The binder, an antibody Fv, covered a mostly helical surface of bacterial 4-oxalocrotonate tautomerase, where small side chains and a proline-containing loop lay beside a cluster of arginines and acidic residues. All structures and binding changes described here were computed, not measured.

Target sequence: MPYIHIQVSGDPDDSLAAKIAASASELTARILGKDPALTAVVIDFIAASRWFIAGSVLTASTKRSYHWSVSITDETNTKAEKARYMRDVHEEMNRLLGGVADHSYIYVIDARAAAYGWGGETQEHRYQHA

Starting design: VH: EVQLVQSGAEVKKPGASVKVSCKASGYTLTSAFLHWVRQAPGQGLEWIGYINPYNGKPTYRRKFQGRVTMTADTSTSTVYMELSSLRSEDTAVYYCARRVFRELTLGYWGQGTLVTVSS VL: DVQVTQSPSSLSASVGDRVTITCRSSQSVDPFNVLNSMSWYLHKPGKAPQLLIYEDSNRASGVPDRFSGSGSGTDFTLTISSLQPEDFATYYCQQNYLFKLTFGQGTKVEIK

Predicted complex (target, then binder):
């Protein structure tokens, strides 16, 4: 059910993308309780020359950055779970990327069940017909 | 250092239940799953399932669904596995185990708990 | 359920021999899934299993470099390049697939 979109600074790297995707699925399962068989992960690499923090281009830094968005069905996770998720994602991305800027953003998007779905069906429909 | 310390050996009759404990130290219990693996005499290792101590939700191997219950007590850093409707083929050493890096492999193991089911 | 076939079930070898053990995952496993990985364990009677190789080819901390893991997808191999006296044990592969674990049947390595 989760959809995770991750933007990572730097040149495309399929080996790194596979490691990030594995960690994303693990963290989302362990902390948010989501089924890894239903989790989608999409990773984009964005040139550091197009990435700015506090006005400074990232190519002038020794650190990388990321933007992480996870969409989940509303009312299925607590604010404590979301806070733990954000902390653990930041720690893991710091490890995988060899250092990240503090201004790397995570968004946990609570989607209304009637407006969110997969396979052509809403989460509301799946809940009512479980 | 990470340690998993299990409860002592048990002798049970067929049809009874057994509850094995695994006390974790050296890390925060809620930071990883705790898996249960058993080995019957002369047999290989067999995965039973895991408990996620963070949300209290277990995942069981299909073979054990309906007979196994895993629980976690974060206040004592202890996980429990209860196996019901015991049979002689449930005689085994039961291990708890934790991930090393990601939830893909088991690097930290308890000392094992022998459960003997005999009439 | 995922099945893992480990072979051989036993072998006899001498100190210094090169030993290979193989594991094959069932056809239900997607070989390109990032949550598909193989681990290898050493197990001696009366002791807990000891992790040797994780995530296909990475040696665990403290494991000698005579142990190597290789393979990809559904076919995996543990190699011991020069068998030592302490290596006589039973070896298990363990597949992870979508965070569910399956052990191979085991390979008993015995002194010849």
């Amino acid at each position: 059910m989760p959809y995770i979109h991750i933007q990572v600074s730097g040149d495309p790297d399929d080996s790194l993308a596979a490691k990030i995707a594995a960690s994303a699925s693990e963290l989302t399962a362990r902390i948010l309780g989501k089924d890894p068989a239903l989790t989608a992960v999409v990773i984009d690499f964005i040139a550091a020359s197009r990435w700015f923090i506090a006005g400074s281009v990232l190519t002038a830094s020794t650190k990388r950055s990321y933007h992480w968005s996870v969409s989940i069905t509303d009312e299925t996770n607590t604010k404590a779970e979301k806070a733990r998720y954000m902390r653990d994602v930041h720690e893991e991305m710091n490890r995988l990327l060899g250092g990240v800027a503090d201004h790397s953003y995570i968004y946990v998007i609570d989607a209304r069940a009637a407006a969110y779905g997969w396979g052509g069906e809403t989460q509301e429909h799946r809940y009512q017909h479980a | 250092e990470v340690q998993l310390v299990q409860s002592g050996a048990e002798v049970k009759k067929p049809g009874a239940s057994v509850k094995v404990s695994c006390k974790a130290s050296g890390y925060t219990l809620t930071s990883a799953f705790l898996h249960w693996v058993r080995q019957a005499p002369g047999q290989g290792l067999e995965w039973i399932g895991y408990i996620n101590p963070y949300n209290g939700k277990p995942t069981y191997r299909r073979k054990f669904q309906g007979r196994v219950t895993m629980t976690a007590d974060t206040s004592t850093s202890t996980v429990y596995m209860e196996l019901s409707s015991l049979r002689s083929e449930d005689t085994a050493v039961y291990y708890c185990a934790r991930r090393v890096f990601r939830e893909l492999t088991l690097g930290y193991w308890g000392q094992g708990t022998l459960v003997t089911v005999s009439s | 359920d995922v099945q893992v076939t480990q072979s051989p079930s036993s072998l006899s070898a001498s100190v210094g021999d090169r030993v290979t053990i193989t594991c094959r995952s069932s056809q239900s496993v997607d070989p390109f899934n990032v949550l598909n990985s193989m681990s290898w364990y050493l197990h001696k009677p009366g002791k807990a299993p000891q992790l040797l190789i994780y995530e296909d080819s990475n040696r665990a901390s403290g494991v000698p470099d005579r142990f190597s893991g290789s393979g990809s997808g559904t076919d995996f191999t543990l190699t011991i390049s020069s068998l030592q006296p302490e290596d006589f044990a039973t070896y298990y592969c363990q597949q992870n697939y979508l965070f569910k674990l399956t052990f191979g049947q085991g390979t008993k390595v015995e002194i010849k």

Binder residues carry the prefix H: (heavy chain) or L: (light chain), and target residues have none. Numbering is sequential along each chain rather than by an antibody scheme. At the start, the light chain lay along the helix bearing Ala18, Ala22 and Ser25, while the heavy chain gathered around Arg30 and reached Arg84 and Arg95. Each mutant was made from, and compared with, the best design up to that point, called the baseline.

With L:Phe99Asn, predicted binding came out far weaker than for the starting design. In CDR-L3, the phenylalanine had rested against Ser25, Glu26 and Pro36. The mutant could not be placed reliably on the target, but a small polar amide was probably a poor substitute for a ring spanning helix and loop.

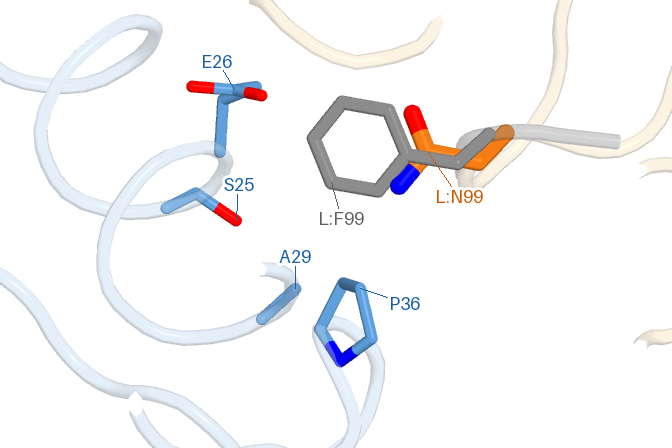
L:Phe99Asn is shown with the old side chain in gray, the new one in orange, and target residues Ser25, Glu26, Ala29 and Pro36 in blue. The close-ups each come from a single predicted structure, whose polar contacts are dashed; the description keeps to bonds found in a majority of the models.

After L:Leu35Ile, the binder showed a loss in predicted affinity. Both side chains at this CDR-L1 position lay against Ala22 and Ser25. Elsewhere, CDR-H3 gained contacts with Glu26 and Arg30, while H:Tyr54 lost touch with Ile31. Branching closer to the backbone may have altered how the binder sat on the helix.

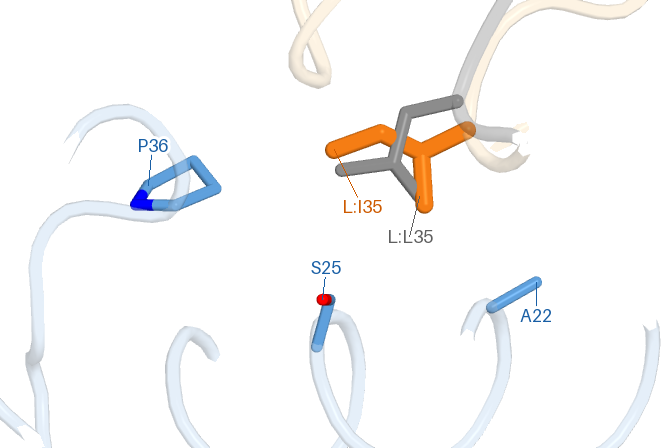
L:Leu35Ile is shown beside Ala22, Ser25 and Pro36.

For H:Ser31Asp/H:Glu103Asp, binding was expected to rise, and this mutant became the baseline. In CDR-H1, H:Asp31 kept the backbone hydrogen bond to Arg30 and added a salt bridge with Arg84, although it sat near the negative Asp88. In CDR-H3, the shorter H:Asp103 withdrew from the like-charged Glu26, which now paired with H:Arg99, while H:Arg102 lost its hydrogen bond to Ser23. Better charge matching at either site could explain the gain, but neither mutation was tested alone.

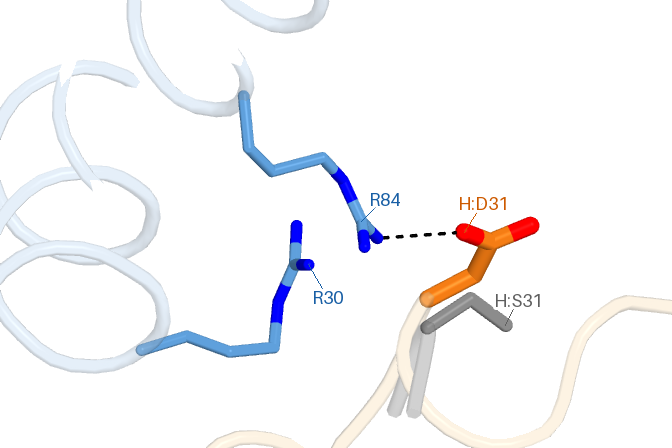
H:Ser31Asp is shown with Arg30 and Arg84.

With H:Asp31Asn, the modelled hold on the target was essentially unchanged, and the baseline kept aspartate. Asparagine preserved the backbone bond to Arg30, replaced the Arg84 salt bridge with a hydrogen bond, and removed the like charge near Asp88. The lost attraction and the relieved repulsion may have roughly cancelled.

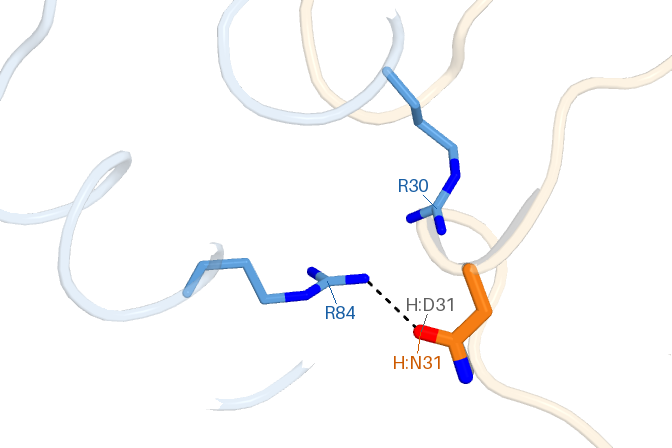
H:Asp31Asn is shown next to Arg30 and Arg84.

With H:Phe33Trp, computed binding came out far weaker than for the baseline. The phenylalanine in CDR-H1 had lain against Arg30, whereas tryptophan met Ala29 instead, and H:Thr30 lost hydrogen bonds to Arg30 and Arg84. The larger ring apparently disturbed the fit of this loop against the arginines.

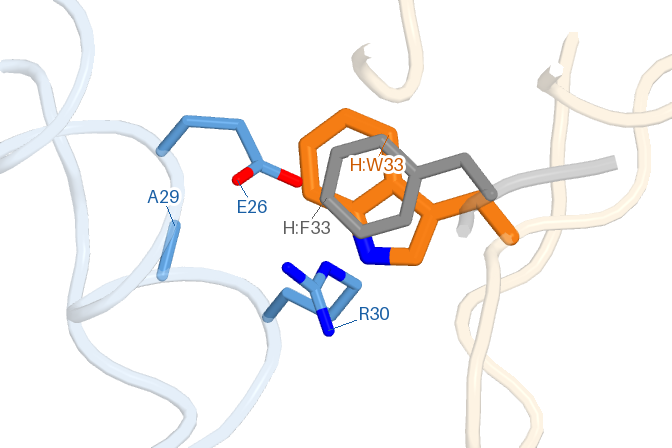
H:Phe33Trp is shown with Glu26, Ala29 and Arg30.

After L:Leu35His, the binder lost predicted affinity. Histidine stayed against Ala22 and Ser25 and added a hydrogen bond to Ser25, and L:Leu98 reached Ala37, but L:Val34 lost contact with Ala21. The new bond may not have repaid the cost of partly burying a polar ring.

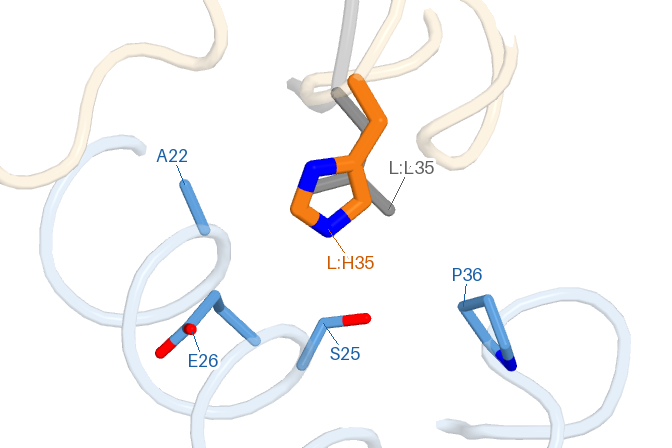
L:Leu35His is shown among Ala22, Ser25, Glu26 and Pro36.

For L:Leu35Trp, binding was expected to fall sharply. Tryptophan also contacted Ala22 and Ser25, and L:Val34 again parted from Ala21. Since isoleucine, histidine and tryptophan all kept leucine's partners yet fared worse, the shape of the side chain seemed to matter more than contact alone.

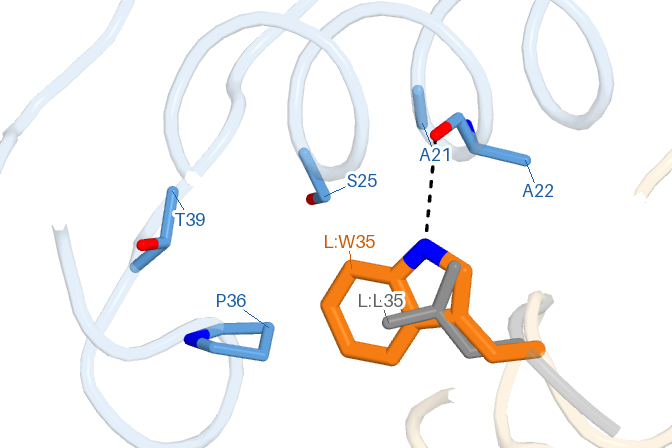
L:Leu35Trp is shown with Ala21, Ala22, Ser25, Pro36 and Thr39.

With H:Ala32Tyr/L:Phe99Arg, the predicted hold loosened greatly. H:Ala32 in CDR-H1 had only grazed Arg30, while L:Phe99 had covered Ser25, Glu26, Ala29 and Pro36. The mutant's placement was too uncertain to assign new contacts. Loss of the phenylalanine was a plausible cause, given the result with L:Phe99Asn, but the bulky tyrosine could also have contributed.

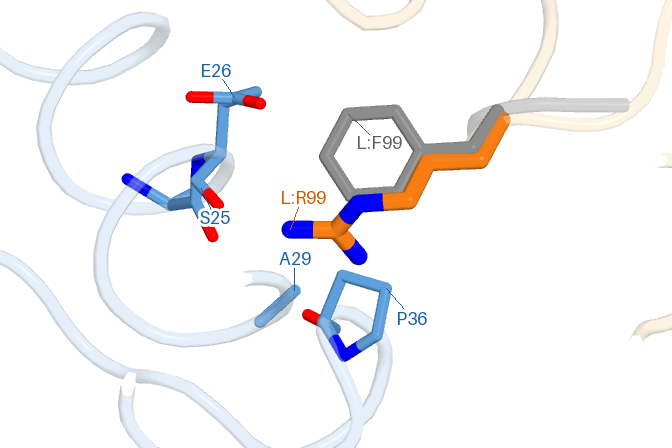
L:Phe99Arg is superimposed on the earlier design's pose, with Ser25, Glu26, Ala29 and Pro36.

With H:Phe33Glu/H:Asn52Asp, predicted binding came out far weaker. Both acids formed salt bridges with Arg30, and H:Asp52 in CDR-H2 also paired with Arg84. However, the aromatic contact with Arg30 and the asparagine's hydrogen bond to its backbone disappeared, H:Glu33 sat near Glu26, and H:Thr30 lost its bonds to both arginines. The added charge pairs apparently could not replace this fit, although the effects of the two mutations were not separated.

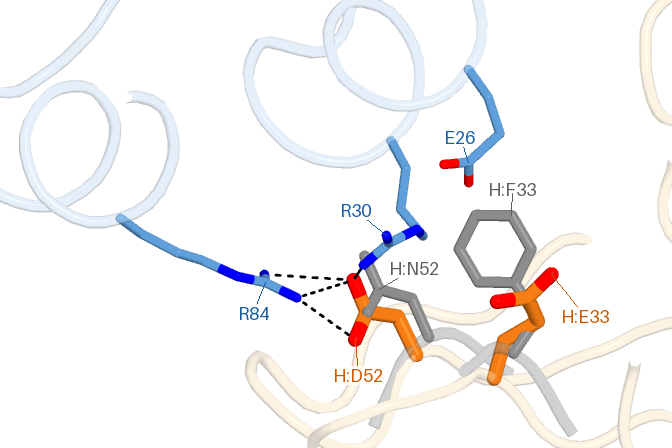
H:Phe33Glu/H:Asn52Asp is shown with Glu26, Arg30 and Arg84, the old binder overlaid on the new pose.

After H:Asp31Trp, the binder showed a large loss in computed affinity. The backbone bond to Arg30 survived, but the salt bridge with Arg84 did not. H:Thr30 also lost its backbone hydrogen bond to Arg84, and L:Leu35 came away from Ala22. Together with the tolerance for asparagine, this suggested that the site suited a compact polar group able to engage Arg84.

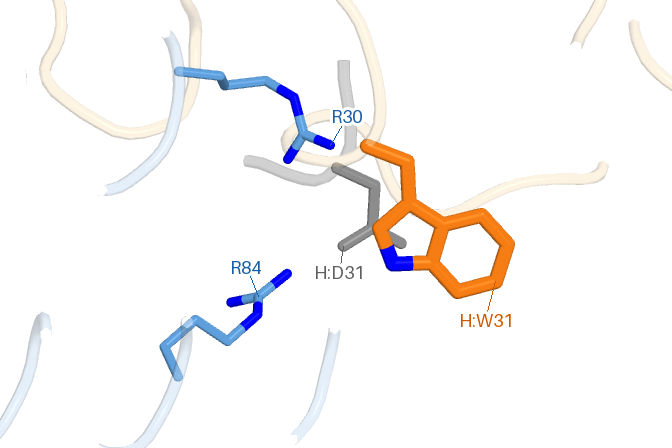
H:Asp31Trp is shown beside Arg30 and Arg84.

For H:Val100Thr, the model expected binding to rise, and the mutation was carried into the baseline. Neither residue at this CDR-H3 position made lasting contact with the target, although L:Leu98 gained contact with Ala37. Replacing a methyl group with a hydroxyl may have influenced the loop's conformation, but the contacts did not clearly explain the gain.

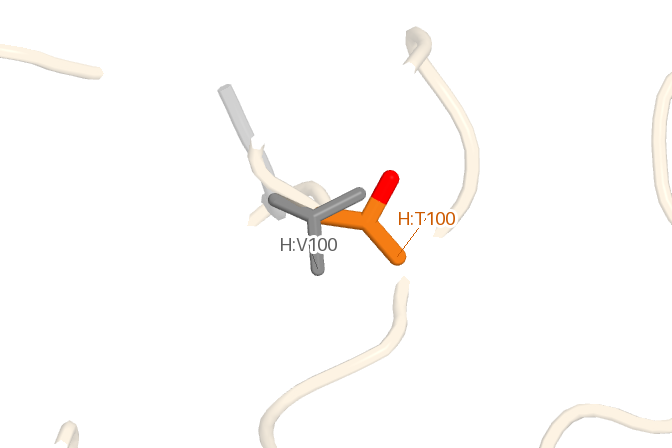
H:Val100Thr is shown with no target residue near enough to draw.

With H:Asp31Asn/H:Arg102Ser, the modelled hold was about the same, and neither mutation was kept. H:Asn31 again hydrogen-bonded to Arg84 in place of the salt bridge. In this baseline, H:Arg102 in CDR-H3 only brushed Arg95, as did the serine replacing it, so its long charged side chain probably contributed little.

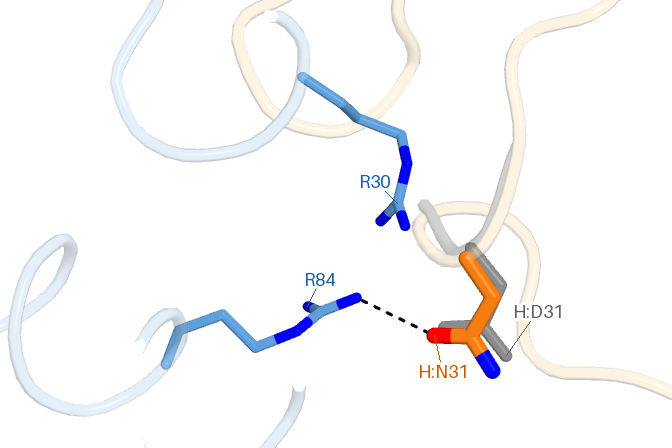
H:Asp31Asn is shown with Arg30 and Arg84.

With L:Val34Leu, predicted binding came out stronger, and this mutant became the baseline. Valine in CDR-L1 had touched Ala18, Ala21 and Ala22, whereas leucine lay against Ala18 and Lys19. Its longer reach may have given a better nonpolar fit, perhaps along the hydrocarbon portion of the lysine.

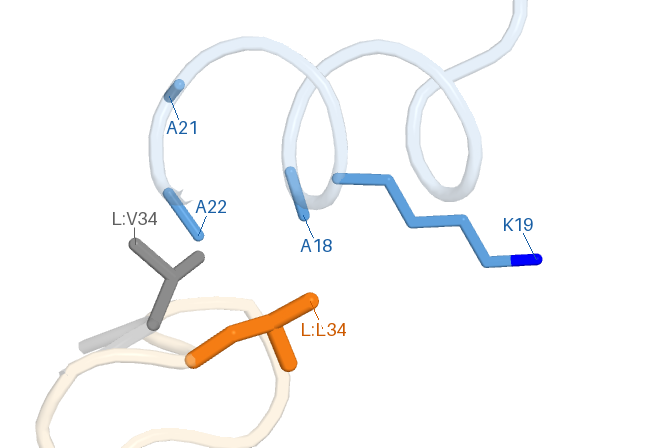
L:Val34Leu is shown alongside Ala18, Lys19, Ala21 and Ala22.

After H:Leu34Ile/H:Thr100Val, the binder showed a loss in predicted affinity, and the baseline stood. Neither the CDR-H1 nor the CDR-H3 position engaged the target consistently before or after, so direct contacts offered no explanation. Undoing the favorable H:Val100Thr mutation probably contributed, while the effect of H:Leu34Ile alone remained unknown.

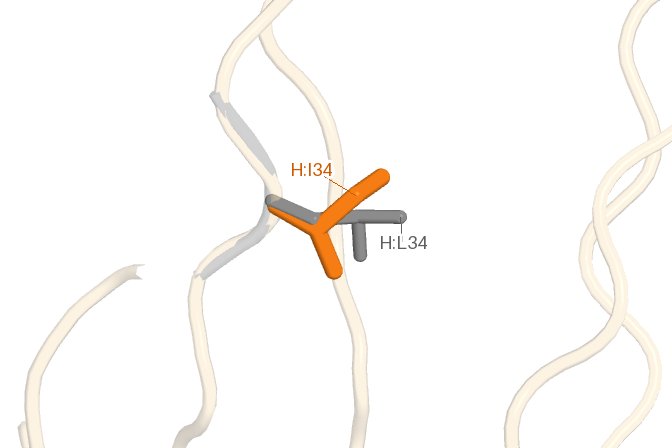
H:Leu34Ile is shown with no target residue close enough to appear.

The best design overall carried H:Ser31Asp/H:Val100Thr/H:Glu103Asp/L:Val34Leu. It was predicted to bind far better than the starting design, and its interface was modelled with confidence.

Final design: VH: EVQLVQSGAEVKKPGASVKVSCKASGYTLTDAFLHWVRQAPGQGLEWIGYINPYNGKPTYRRKFQGRVTMTADTSTSTVYMELSSLRSEDTAVYYCARRTFRDLTLGYWGQGTLVTVSS VL: DVQVTQSPSSLSASVGDRVTITCRSSQSVDPFNLLNSMSWYLHKPGKAPQLLIYEDSNRASGVPDRFSGSGSGTDFTLTISSLQPEDFATYYCQQNYLFKLTFGQGTKVEIK

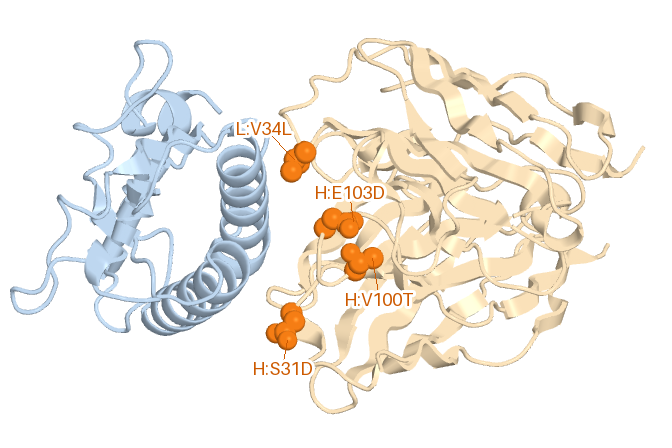
The whole final complex is shown with the target in pale blue, the binder in pale orange, and side chains that differ from the start as orange spheres.

Taken together, the predictions favored a heavy chain fitted closely around Arg30 and Arg84. That fit combined hydrogen bonds from H:Thr30 and H:Asn52, aromatic contacts from H:Phe33 and H:Tyr54, and a compact partner for Arg84, either aspartate or asparagine, at H:31. In CDR-H3, threonine was preferred to valine at H:100, and the best design had a short side chain at H:103 that stayed clear of Glu26. On the light chain, the predictions favored nonpolar residues of particular shapes: leucine at L:34 against Ala18 and Lys19, leucine at L:35 against Ala22 and Ser25, and phenylalanine at L:99 against Glu26 and Pro36. They argued against tryptophan at H:31, H:33 or L:35, isoleucine or histidine at L:35, polar replacements for L:Phe99, and trading the ring contact and hydrogen bonds around Arg30 for extra salt bridges.